Redesigning a minibinder against Hcp

The target is Hcp, a protein secreted by the type VI secretion system of Pseudomonadota. Its binding site combines a helix, a neighbouring pair of strand segments and nearby loops, offering nonpolar surface bordered by positive charges.

Target sequence: MAIYVKIDGIEGDATQESHKSWVEVGSMAFSAGRSISTPSGRAANREASEPSISEVTLSRELDKSSPKFFKEAVAGKVGKKVQIDLVTTGDPGDTYMTYTLENALVSGYSVSANGSGRPSETISLNFSKIELKYTPYDAGHKPQAPIVSSYDIATTKAG

Starting binder, 80 residues: SPRRRALEALVDALSDDFLAEFLENFARDAREHGYAEDEFDGDGEDLMRGMLRLARRFAAASPEDRARVAREGMERLARQ

The binder's first helix lies against target Phe70, Val74, Tyr109 and Val111. Its second runs past target Arg118, Pro67 and Lys68, while a loop and the third helix cover target Lys71, Val74 and Ala75. All structures and binding effects here, however plausible, are computed rather than measured. Each candidate carries mutations in the binder and is compared with the baseline, the best design so far.

Put simply, E21G/F26W is predicted to make the binder stick much less tightly. In the baseline, Glu21 forms a salt bridge with target Arg118, and Phe26 rests on target Pro67. Glycine removes the charge and tends to loosen a helix, while tryptophan needs more room. Either could be responsible, and the candidate has no reliable bound structure to examine.

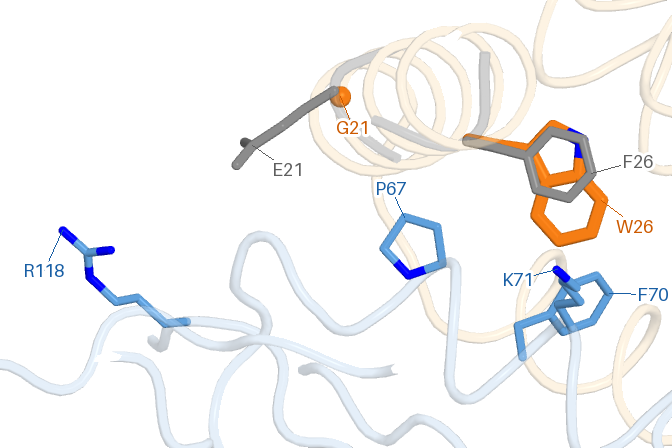
E21G/F26W near target Pro67, Phe70, Lys71 and Arg118, with old side chains gray, new ones orange and target residues blue. In every panel, a dashed line is a polar contact in that particular model; only those that persist from model to model count as bonds in the text.

Our model suggests that A13G/F22L severely hinders recognition of the target. Binder Ala13 touches target Val111, and Phe22 lies across target Ser66, Pro67 and Phe70. Both mutations take away nonpolar surface, which may leave gaps at the interface, though the candidate's placement is too uncertain to tell.

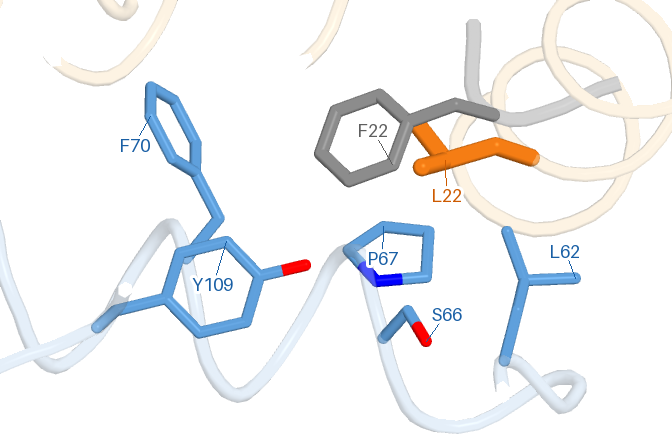
F22L beside target Leu62, Ser66, Pro67, Phe70 and Tyr109.

Probably, A6G/F22V leaves the binder holding the target far more weakly in the prediction. Binder Ala6 and Phe22 both meet target Phe70, so shrinking them together may strip away much of its cover. Glycine and valine also suit helices less well than the residues they replace. No dependable complex emerges.

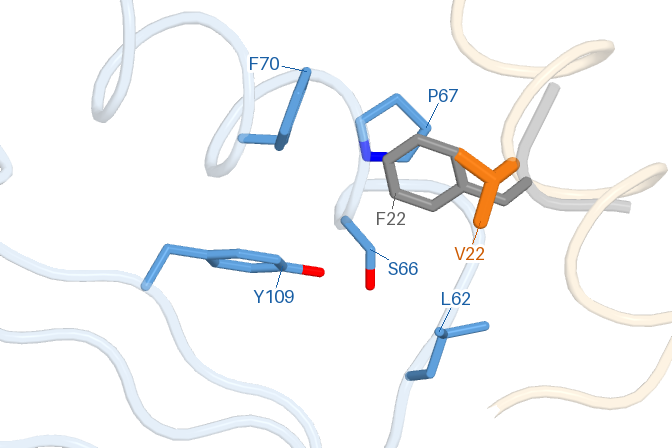
F22V, laid onto the baseline's pose, beside target Leu62, Ser66, Pro67, Phe70 and Tyr109.

For the binder in complex with the target, E21F/L47Y is computed to be a strongly affinity-reducing change. Phenylalanine cannot replace the salt bridge from binder Glu21 to target Arg118, and tyrosine brings a bulky ring and a hydroxyl to where binder Leu47 meets target Val74. Lost charge pairing and crowding are both plausible causes, but the binding arrangement is unresolved.

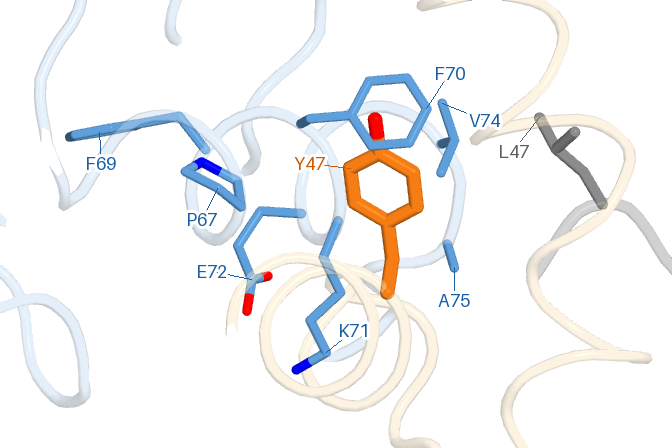
L47Y, laid onto the baseline's pose, beside target Pro67, Phe69, Phe70, Lys71, Glu72, Val74 and Ala75.

Next comes F22E/R28K, and predicted binding worsens sharply. Binder Arg28 only grazes target Lys64, and lysine keeps its charge. The likelier cause is glutamate replacing the Phe22 ring against target Pro67 and Phe70, since burying a charge on nonpolar surface is costly. This remains an inference, as the model cannot settle on a complex.

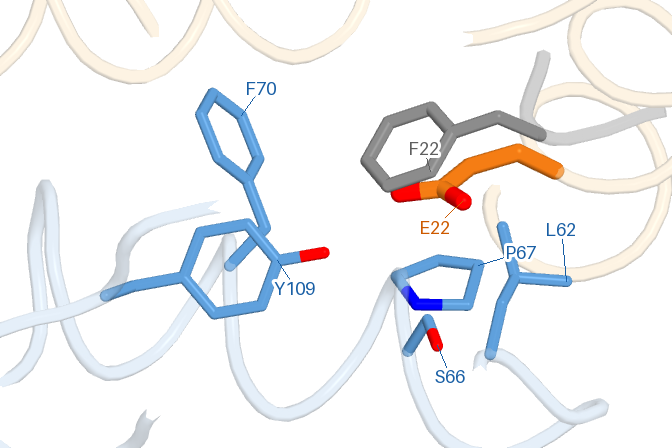
F22E beside target Leu62, Ser66, Pro67, Phe70 and Tyr109.

Introduce A13S/F22L and what you get is a steep decline in predicted binding, with no trustworthy bound structure. Serine puts a polar group where binder Ala13 meets target Val111, and leucine again replaces the ring over target Pro67 and Phe70. Leucine, valine and glutamate at position 22 all accompany large losses, suggesting that a broad aromatic face matters, although each comes with another mutation.

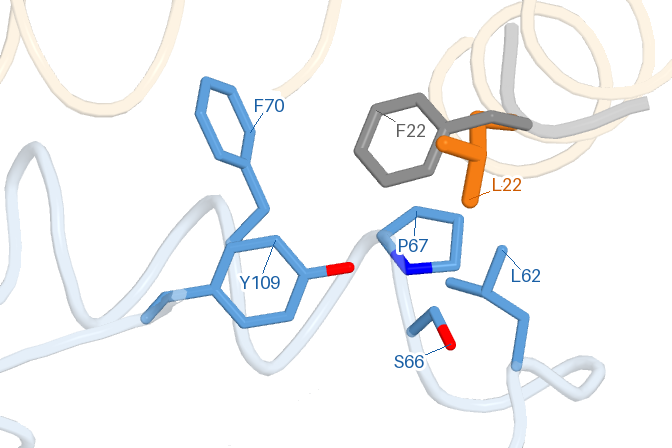
F22L beside target Leu62, Ser66, Pro67, Phe70 and Tyr109.

Put simply, E45D/A67P is expected to make the binder stick more tightly. Glu45, in a binder loop, has no lasting contact, whereas the shorter Asp45 forms a salt bridge with target Lys77. Binder position 67, in the fourth helix, makes no steady contact before or after, so any effect of its proline is presumably indirect. Elsewhere, binder Ala6 gains target Tyr109 and Phe40 gains target Lys71, while Met48 loses target Ala75. Both mutations enter the baseline.

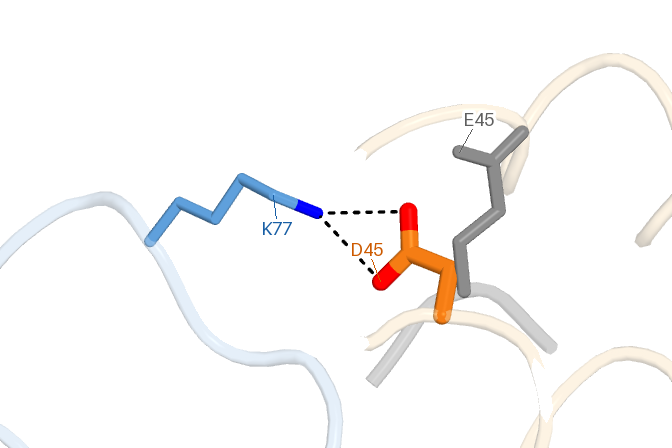
E45D beside target Lys77.

Our model suggests that F18Y/D45E greatly hinders recognition. Binder Tyr18 keeps the contact that Phe18 makes with target Pro119 and adds target Arg118, but restoring Glu45 removes the salt bridge to target Lys77. Binder Ala6 also loses target Tyr109, and Met51 loses target Phe70. This fits aspartate being the better length at position 45, though the tyrosine may share the blame.

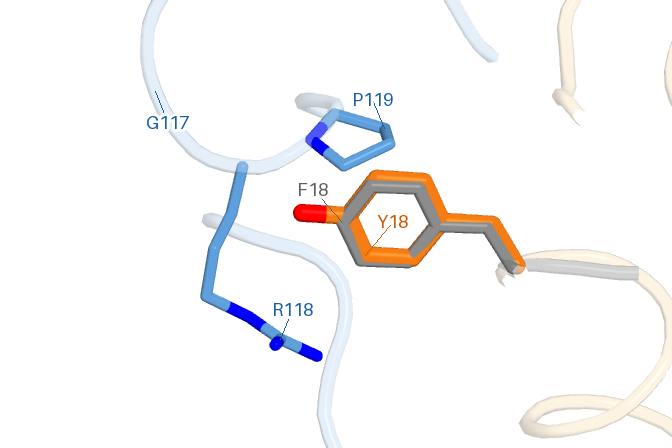
F18Y beside target Gly117, Arg118 and Pro119.

Probably, A9T/N25H leaves the binder gripping the target more tightly, as modelled. Binder Ala9 scarcely reaches target Ser110 and Val111. Thr9 sits against both and hydrogen-bonds to the Val111 backbone, a natural job for a short hydroxyl side chain beside a strand. Binder His25 keeps the contacts of Asn25 with target Lys64 and Pro67, and Met48 regains target Ala75. Threonine offers the more visible explanation, but both mutations pass into the baseline together.

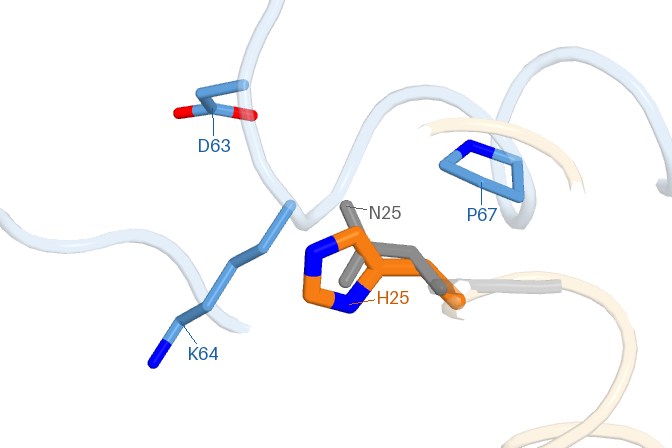
N25H beside target Asp63, Lys64 and Pro67.

For the bound complex, F40Y/M48R is predicted to be a heavily affinity-reducing change. Binder Phe40 and Met48 both lie against target Lys71 and Ala75. Arginine brings positive charge toward that lysine, and tyrosine adds a hydroxyl that may lack a partner. Either could disturb the patch, and no credible docking is found.

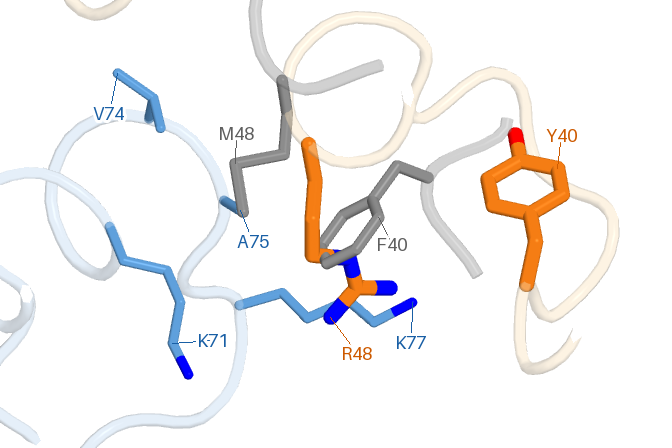
F40Y/M48R beside target Lys71, Val74, Ala75 and Lys77.

With L7T/A13V, computed binding worsens greatly. Threonine is smaller and more polar than binder Leu7, which contacts target Phe70. Valine adds bulk where binder Ala13 now meets target Val111 and Ser112. Both new residues branch close to the backbone, which may strain the first helix, but the candidate's position on the target is unclear.

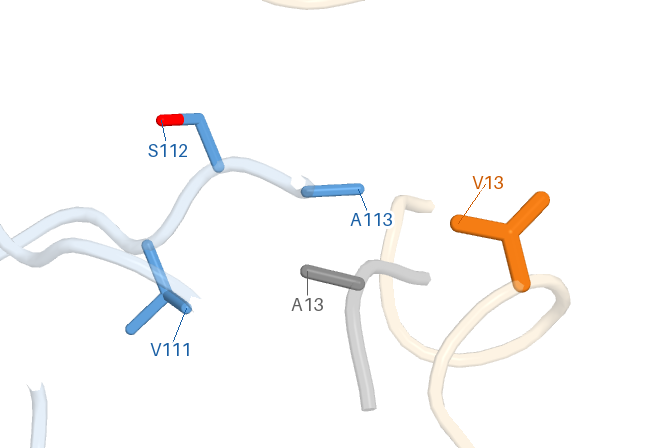
A13V, laid onto the baseline's pose, beside target Val111, Ser112 and Ala113.

Introduce A6G/M51Q and the result is a large decline in expected binding. Binder Ala6 touches target Phe70 and Tyr109, and Met51 also touches that Phe70. Removing the alanine's methyl group and exchanging methionine for a polar amide plausibly erodes the nonpolar cover around the ring. The model offers no firm placement to confirm this.

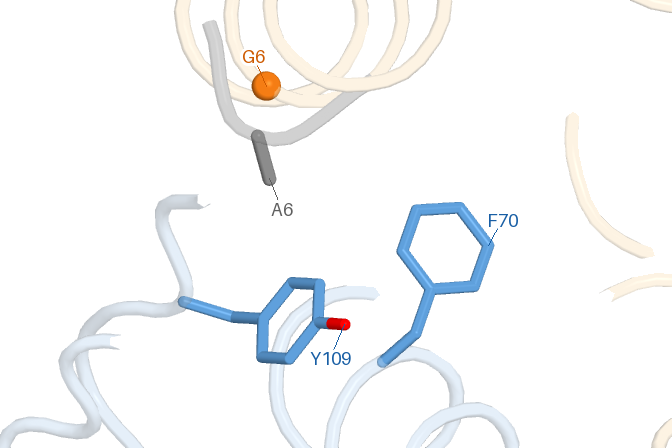
A6G beside target Phe70 and Tyr109.

Put simply, D29W/M48Y is predicted to make the binder stick far less tightly. Binder Asp29 has by now formed a salt bridge with target Lys68. Trp29 lies against target Lys68 and Lys71 but cannot pair with their charges. Binder Tyr48 retains the methionine's contacts with target Lys71 and Ala75, and Leu14 gains target Val111. However, binder Tyr35 loses target Lys71, and Asp45 loses its bridge to target Lys77. The added aromatic bulk seems a poor exchange for charge pairing.

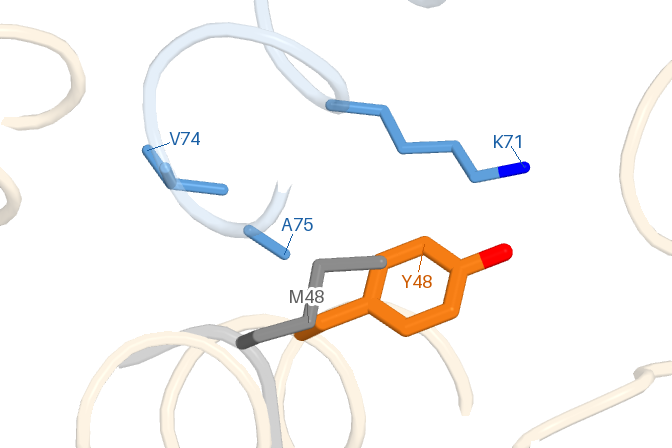
M48Y beside target Lys71, Val74 and Ala75.

Our model suggests that R3K/A6F enhances recognition. Binder Lys3, like Arg3, rests on target Val74 and hydrogen-bonds to its backbone. Phe6 keeps the alanine's contacts with target Phe70 and Tyr109 and extends to target Ala73, Val74 and Gly108, apparently filling space between the target's helix and strand. Binder Thr9 shifts its packing from target Val111 to Tyr109, Leu14 gains target Val111, and Met48 loses target Ala75. The ring is the likelier source of the gain, though it is not tested alone. Both mutations join the baseline.

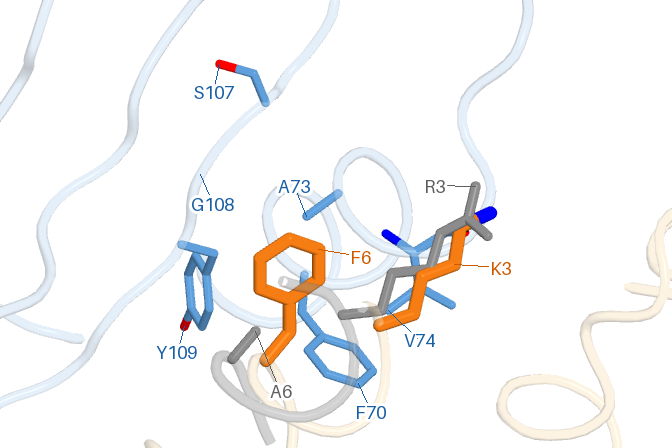
R3K/A6F beside target Phe70, Ala73, Val74, Ser107, Gly108 and Tyr109.

Probably, D29N/D46E leaves the binder with a much weaker predicted hold. Binder Asn29 still touches target Lys68 and adds a hydrogen bond to the backbone of target Lys64, and binder His33 gains target Lys68. Yet the neutral amide loses the salt bridge that Asp29 makes, which these contacts apparently cannot replace. Binder position 46 has no regular contact with either side chain.

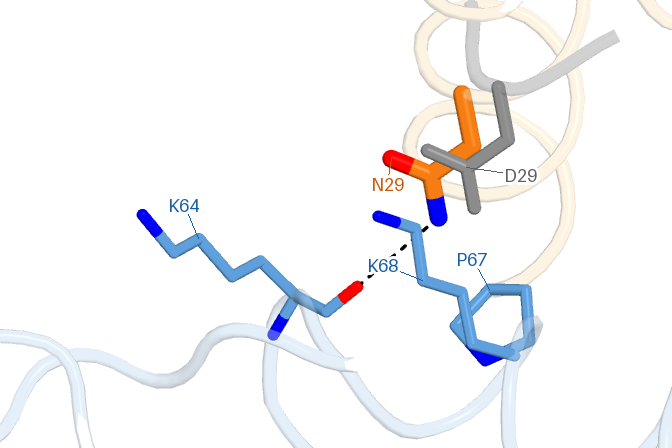
D29N beside target Lys64, Pro67 and Lys68.

In the modelled complex, D29N/D41P is a strongly affinity-reducing change. Binder Asn29 again touches target Lys68 without a salt bridge. At binder position 41, neither aspartate nor proline makes a persistent contact, although proline could reshape the loop. Large losses with asparagine and with tryptophan point to the negative charge at position 29, even though no candidate changes it alone.

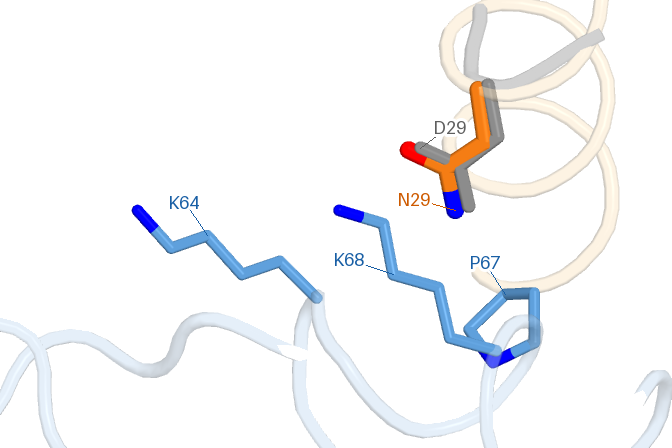
D29N beside target Lys64, Pro67 and Lys68.

The best design overall carries R3K/A6F/A9T/N25H/E45D/A67P. It is predicted to bind far better than the starting binder, and its interface is modelled with confidence.

Final binder: SPKRRFLETLVDALSDDFLAEFLEHFARDAREHGYAEDEFDGDGDDLMRGMLRLARRFAAASPEDRPRVAREGMERLARQ

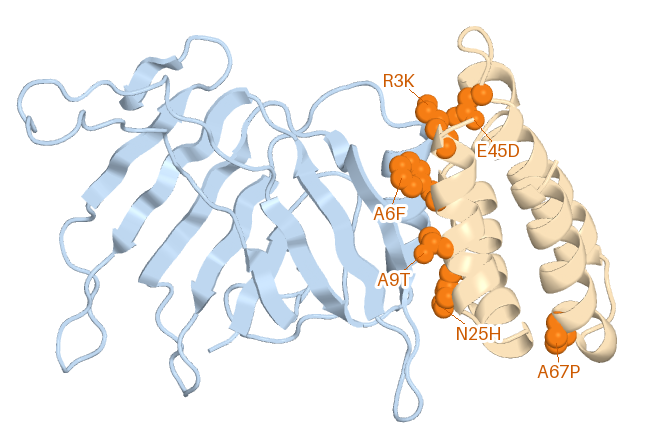
The final complex, with the target pale blue, the binder pale orange and side chains that differ from the start as orange spheres.

The predictions favor a binder that surrounds target Phe70 with nonpolar side chains. Binder Phe6, Leu7, Leu10, Phe22 and Met51 do this, with aromatic rings preferred at position 6, reaching between helix and strand, and at position 22, over target Pro67. Along the target's strand, they favor a small hydrogen-bonding threonine at binder position 9 and alanine at 13. Binder Lys3 engages the backbone of target Val74, His25 and Phe26 rest on target Pro67, and Phe40, Leu47 and Met48 cover the patch around target Lys71, Val74 and Ala75.

At the positively charged rim, the predictions favor acidic partners: binder Glu21 for target Arg118, and Asp29 for target Lys68. Aspartate also appears preferable to glutamate at binder position 45, although its bridge to target Lys77 is not a steady feature of the final complex.

They disfavor neutralizing those acids, putting glycine in the contacting helices, shrinking or polarizing the side chains around target Phe70, and placing tyrosine or arginine in the patch by target Lys71 and Val74. Because the mutations come in pairs, these preferences are firmest where different candidates agree, as at binder positions 22 and 29.